The target is a DUF695 domain-containing protein from Phyllobacterium.

Target sequence: MSMEYWVHLNEISDDIIPDMISELNKFEMTCEIYPGFSFSKHSGFLPFKFRLSNPKLDILKNKDLVSGFELYVEDFEPEDADWFSPEDLARLSEFKKTVSIRFAASDSFQLRFADLTSAVIAKLTGGPRSFDEDVDYDTSTIADKSWEDLKHWENSIADDDWRYYEFQGWH

Starting nanobody, numbered sequentially along the chain: QLQLVESGGGLVQAGGSMRLSCAASGTIDSLFVGWHRQAPGKQRELVAKILVSIAIYDDSVKGRFTISRDNTKNTVYLQMNSLKVEDTAVYYCAAWKFSDDEPAYWGQGTQVTVSS

The two are predicted to dock like this:
């Protein structure tokens, strides 16, 4: 079972990518997106190289890590999205596309990247973010709220339950 | 070992509402916690699960059921509205790590019966 954020919008431009990375770097990491990424061409897994600023676990200090999520830019079909309330569906139907960010549990950092990247895209575009029937229209605050929840969650993970991958180059 | 105890089940008329509770014996902050149900003669199926603030529902219950958690009480709730006869089942609370494919901890179950 995959987990998926949507950002509802009408268009998205690669021009936001520098600001997107700048925003992500506010969250106790420095990251680089896959150099070949473009919103118009991308389909599938999107990797980020990153380094944690002050990791809880010593084994993560000074390591270049890799994580990410699947990203798709798709047409929004309101007739196929009957889990939204009628009120939400009416409001969301003004948006013709979604940026779909789908993540899995293959490593412990996918949730951080999926949640924060979708939140940052919502902030930069003004597009509402949804997860299943839950819709957040207050796009300027999603990333900060997400970060508070993510910090709590990451701090609650037992030391031996962490799963991570070291960056081995762009392939 | 983490123990999960369900409560709140019973008999309700179709169209009615019911709230199930799942109390955990320890912290569930890092875990998926979810509800599965098993109708007579059927396989156990996932109804809803929650991780952090992210709630995920089976299509058959979207818009009618709401899962929530209170980490200060180590408790997860399932609010069930607009109940249908086909919602009749034993409801089980379950928990698992983010990285796991299947639940590691199960409650004993609570019966929900929806009468027409």
């Amino acid at each position: 079972m995959s987990m998926e954020y949507w950002v509802h919008l009408n268009e998205i431009s690669d021009d936001i990518i520098p600001d997107m990375i700048s925003e992500l770097n506010k969250f106790e990491m420095t990251c680089e997106i896959y150099p070949g990424f473009s919103f118009s061409k991308h389909s599938g897994f999107l990797p980020f190289k990153f380094r944690l600023s002050n990791p809880k676990l010593d084994i993560l200090k000074n390591k270049d890590l890799v994580s990410g999520f699947e990203l798709y830019v798709e047409d929004f079909e309101p007739e196929d999205a009957d889990w939204f309330s009628p009120e939400d569906l009416a409001r969301l139907s003004e948006f013709k596309k979604t940026v779909s960010i789908r993540f899995a549990a293959s490593d412990s950092f996918q949730l951080r990247f999926a949640d924060l990247t979708s939140a940052v895209i919502a902030k930069l575009t003004g597009g509402p973010r949804s997860f299943d029937e839950d819709v957040d229209y207050d796009t300027s605050t999603i990333a900060d709220k997400s970060w508070e929840d993510l910090k709590h969650w990451e701090n609650s993970i037992a030391d031996d339950d962490w799963r991570y991958y070291e960056f081995q180059g762009w392939h | 070992q983490l123990q999960l105890v369900e409560s709140g089940g019973g008999l309700v008329q179709a169209g009615g509402s019911m709230r199930l509770s799942c109390a955990a014996s320890g912290t569930i902050d890092s875990l998926f916690v979810g509800w599965h149900r098993q109708a007579p003669g059927k396989q156990r199926e996932l109804v809803a699960k929650i991780l952090v603030s992210i709630a995920i529902y089976d299509d058959s219950v979207k818009g009618r059921f709401t899962i929530s958690r209170d980490n200060t009480k180590n408790t997860v709730y399932l609010q069930m509205n607009s109940l249908k006869v086909e919602d009749t089942a034993v409801y089980y609370c379950a928990a698992w790590k983010f990285s796991d494919d299947e639940p590691a901890y199960w409650g004993q179950g609570t019966q929900v019966t929806v009468s027409s």

All structures and effects on binding here are model predictions, untested by experiment.

With D29R/L51R, predicted affinity falls. In the starting binder, Asp29 in CDR1 hydrogen-bonds to target His152, and Leu51 in CDR2 grazes target Leu111 and Trp153. The variant cannot be placed reliably, so the cost of either arginine is unclear.

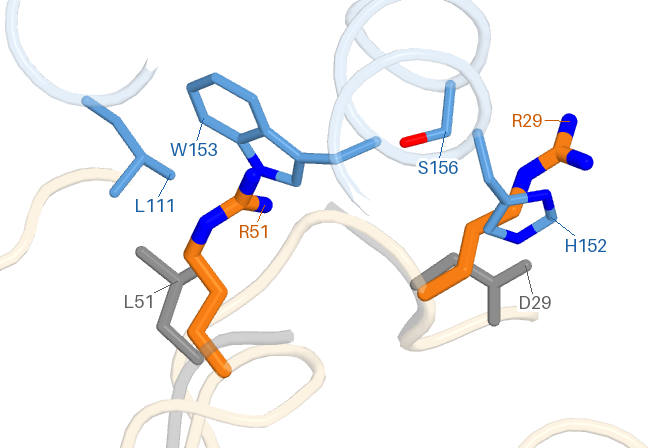
D29R/L51R overlaid on the starting pose near target Leu111, His152 and Trp153, with old side chains gray, new ones orange and target residues blue. Dashes in these pictures mark polar contacts in a single prediction; the description keeps to bonds found in a majority of the models.

The modelled interface improves with S53N/I54L, both in CDR2. Binder Ser53 only brushes target Asp149, whereas the longer Asn53 hydrogen-bonds to it. Binder Leu54 keeps the isoleucine's contact with target Phe131 and adds target Tyr5. Either gain could be responsible, and both substitutions are carried forward.

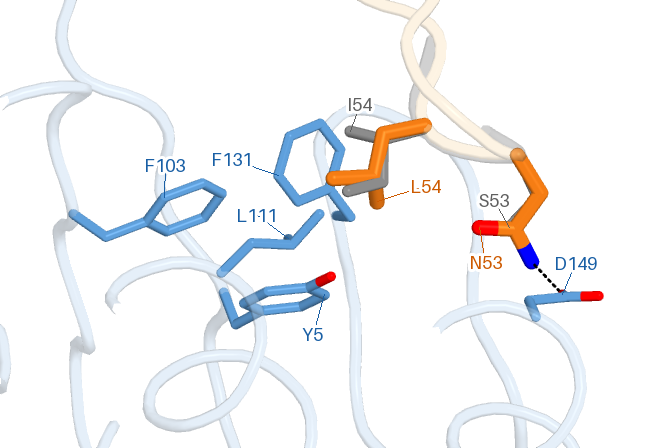
S53N/I54L with target Tyr5, Phe131 and Asp149.

F98Y, in CDR3, leaves computed binding about level with the best design so far. Binder Phe98 rests against target Phe103, Ala105 and Trp153. Tyrosine keeps these contacts, reaches target Met3 and hydrogen-bonds to the backbone of target Ala104. The cost of taking its hydroxyl out of water may offset those additions. Phenylalanine stays.

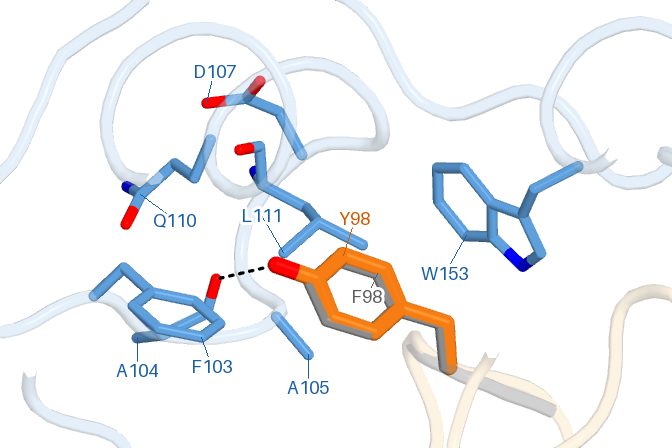
F98Y among target Phe103, Ala104, Ala105 and Trp153.

For L51R/F98Y, predicted affinity falls sharply. Binder Leu51 and Phe98 both lie against target Trp153 beforehand, and the variant has no dependable binding geometry. Since F98Y alone is neutral, Arg51 is the likely cause, perhaps because it brings a charge into a hydrophobic contact.

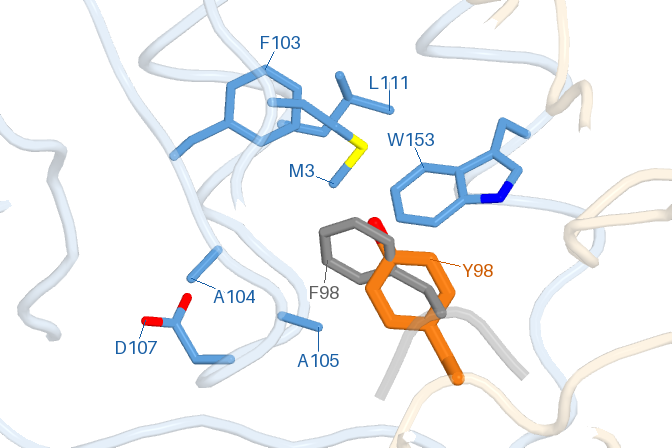
F98Y overlaid on the earlier pose, beside target Phe103, Ala105 and Trp153.

N53G/D101E sends computed binding down. Glycine at binder position 53 gives up the hydrogen bond to target Asp149, while position 101 in CDR3 makes no lasting contact with either side chain. The lost bond is the more plausible explanation, though it is not tested alone.

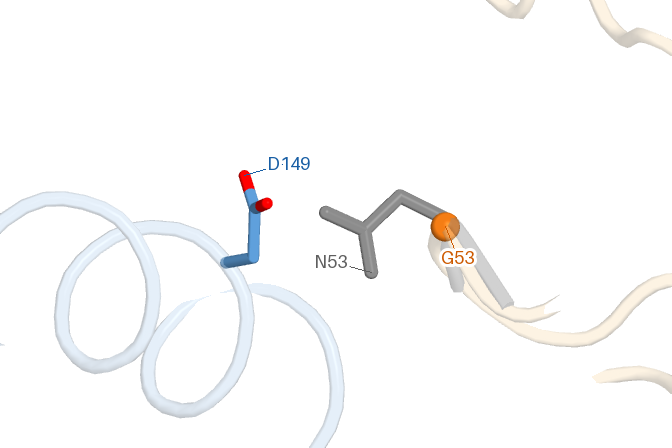
N53G next to target Asp149.

Under N53D/D101L, the modelled interface deteriorates badly, and no trustworthy pose emerges. Binder Asp53 would replace a hydrogen-bond donor with a negative charge beside target Asp149, which suggests repulsion. A contribution from binder Leu101 cannot be excluded.

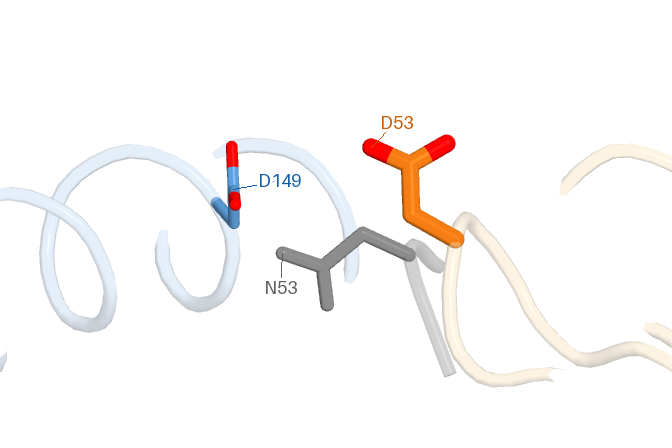
N53D with target Asp149.

Predicted affinity falls with F98E alone. The binder loses the ring that sits among target Phe103, Ala105 and Trp153, and its placement becomes uncertain. A carboxylate is costly to bury and probably suits these nonpolar neighbors poorly.

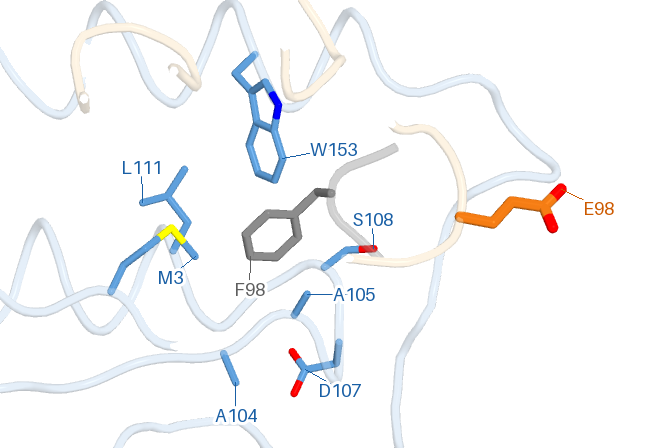
F98E superimposed on the earlier pose, near target Ala105, Asp107 and Trp153.

With S30T, in CDR1, computed binding goes down steeply. Binder Ser30 makes backbone hydrogen bonds with target Trp153 and Ser156 and nestles against Ser156 and Ile157. Threonine adds just a methyl group, yet leaves the pose unresolved, suggesting little tolerance for branching here.

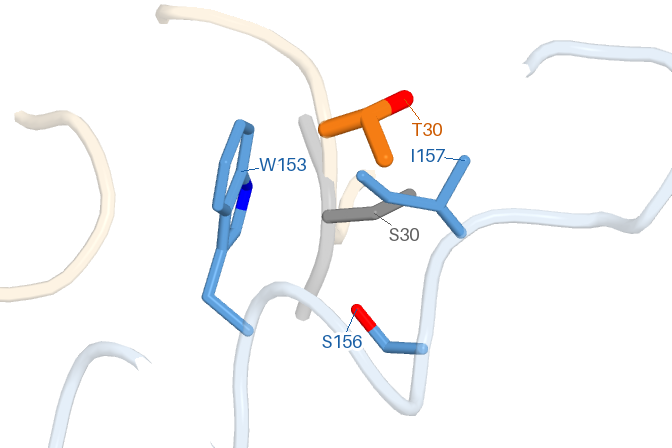
S30T beside target Trp153, Ser156 and Ile157.

The variant S30G/V52A brings a large fall in predicted affinity. It trims both binder Ser30 and binder Val52, a CDR2 residue that contacts target Asp149 and Trp153. No reliable complex is obtained. Lost packing or a more flexible CDR1 could be responsible, and the substitutions cannot be separated.

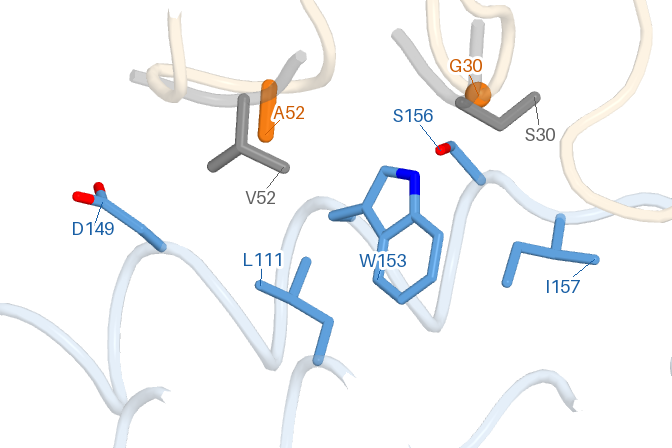
S30G/V52A with target Asp149, Trp153, Ser156 and Ile157.

S30I/L54I makes the modelled interface deteriorate. Binder Ile30 loses the serine's backbone hydrogen bonds and only skims target Trp153, while binder Ile54 retains target Tyr5 and Phe131 and adds Asp134. The whole nanobody shifts: its Asp29 trades the hydrogen bond to target His152 for a salt bridge with Arg163, and its Leu51 and Val52 leave target Trp153. New contacts from binder Leu31 and Phe32 to target Met3 and Phe131 apparently do not compensate. Given the threonine result, position 30 is the stronger suspect.

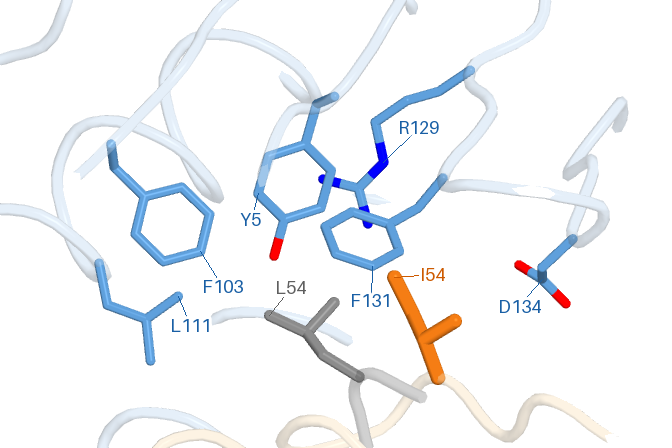
L54I among target Tyr5, Phe131 and Asp134.

With F98Y/D100F, computed binding goes far down, and the variant finds no convincing placement. The tyrosine is tolerated alone, which points to binder Phe100 in CDR3. The original Asp100 has no persistent partner on the target, so the contacts do not explain this result.

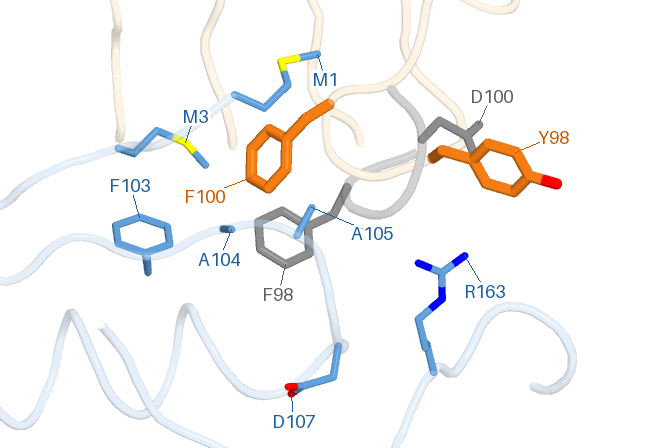
F98Y/D100F laid onto the earlier pose, near target Met3, Phe103, Ala105 and Arg163.

With Y57R, in CDR2, predicted affinity rises sharply. Binder Tyr57 hardly reaches target Asp132 and Glu133. Arginine forms salt bridges with target Glu133 and Asp134 and a backbone hydrogen bond with Asp132, so matching this acidic stretch with a positive charge likely drives the gain. In the binder framework, Lys62 gains packing against target Trp83 and Glu133, and Gly63 a backbone hydrogen bond with Glu133, although binder Leu51 slips off target Trp153. Y57R joins the best design so far.

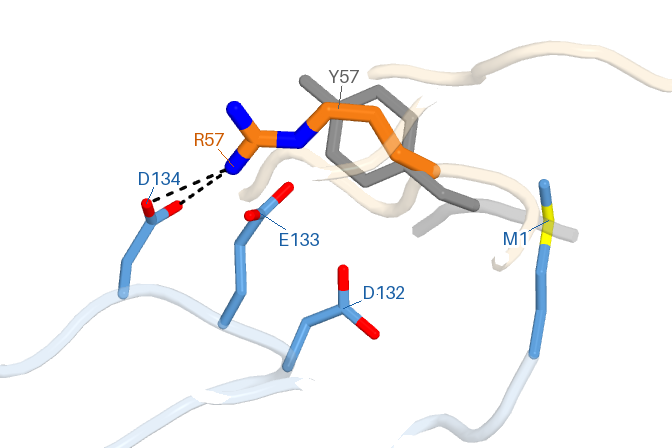
Y57R facing target Asp132, Glu133 and Asp134.

Computed binding goes up with V52I/S99L. Binder Ile52 holds the same partners as valine, target Asp149 and Trp153. In CDR3, Ser99 makes only glancing contact with target Ala105 and Arg163, whereas Leu99 settles against target Asp107 and Arg163, probably along their carbon portions. That is the clearer structural change, but the credit stays with the pair, and both are kept.

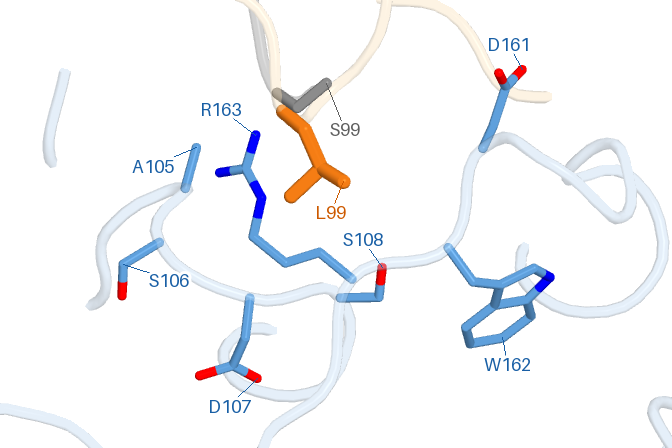
S99L near target Ala105, Asp107 and Arg163.

For L51Y/I52H, the modelled interface deteriorates severely. In the best design so far, binder Leu51 is back against target Trp153, alongside binder Ile52. The variant has no credible pose, possibly because two rigid, more polar rings fit poorly where aliphatic side chains meet the tryptophan.

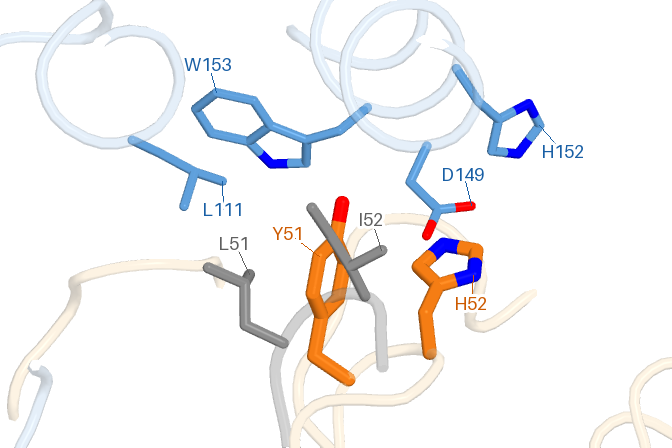
L51Y/I52H with target Leu111, Asp149, His152 and Trp153.

I52L/F98Q makes predicted affinity fall a long way. Binder Leu52 preserves the contacts with target Asp149 and Trp153. Binder Gln98 leaves target Phe103 and Ala105, lies against Trp153 and Ile157, and hydrogen-bonds to target Ser108 and the Asp161 backbone. Its CDR3 neighbors rearrange: Leu99 moves from target Asp107 to Met3, Phe103 and Ala104, and Lys97 loses its salt bridge with target Asp161. Removing the aromatic anchor seems the likelier cause, although I52L is not tested alone.

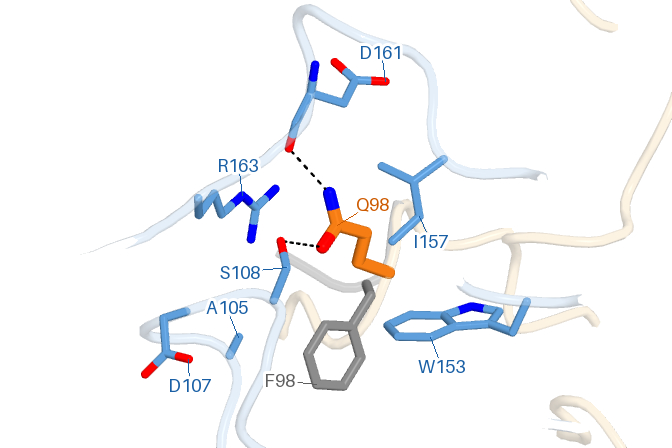
F98Q among target Ala105, Ser108, Trp153, Ile157 and Asp161.

The best design overall carries V52I/S53N/I54L/Y57R/S99L, and its predicted affinity is far above that of the start.

Final sequence: QLQLVESGGGLVQAGGSMRLSCAASGTIDSLFVGWHRQAPGKQRELVAKILINLAIRDDSVKGRFTISRDNTKNTVYLQMNSLKVEDTAVYYCAAWKFLDDEPAYWGQGTQVTVSS

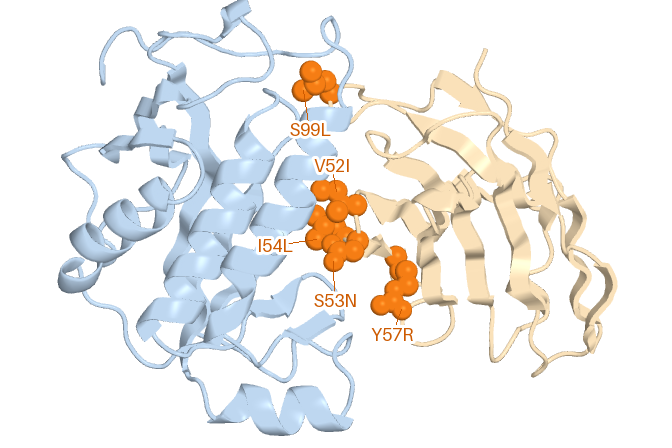
The final complex, with the target pale blue, the binder pale orange and side chains that differ from the start as orange spheres.

The predictions favor a binder that surrounds target Trp153 with nonpolar side chains: leucine at 51, a branched aliphatic residue such as isoleucine at 52, and phenylalanine or tyrosine at 98, where the ring also meets target Phe103 and Ala105. Binder Leu54 and Ile56 cover target Phe131, and binder Leu99 extends the packing to target Asp107 and Arg163.

Around this core, the predictions favor partners for the target's acidic residues. Binder Arg57, the clearest single gain, pairs with target Asp132 and Glu133 in the final model, and binder Lys97 pairs with target Asp161. A neutral donor such as asparagine appears best at 53, although its bond to target Asp149 is not among the final contacts. In CDR1, they favor keeping Ser30 against target Ser156 and Ile157, and Asp29 by target His152.

Predicted binding suffers with threonine at binder position 30 or glutamate at 98. Paired substitutions also argue, less directly, against glycine or isoleucine at 30, arginine at 51, polar rings at 51 and 52, alanine at 52, glycine or aspartate at 53, glutamine at 98 and phenylalanine at 100.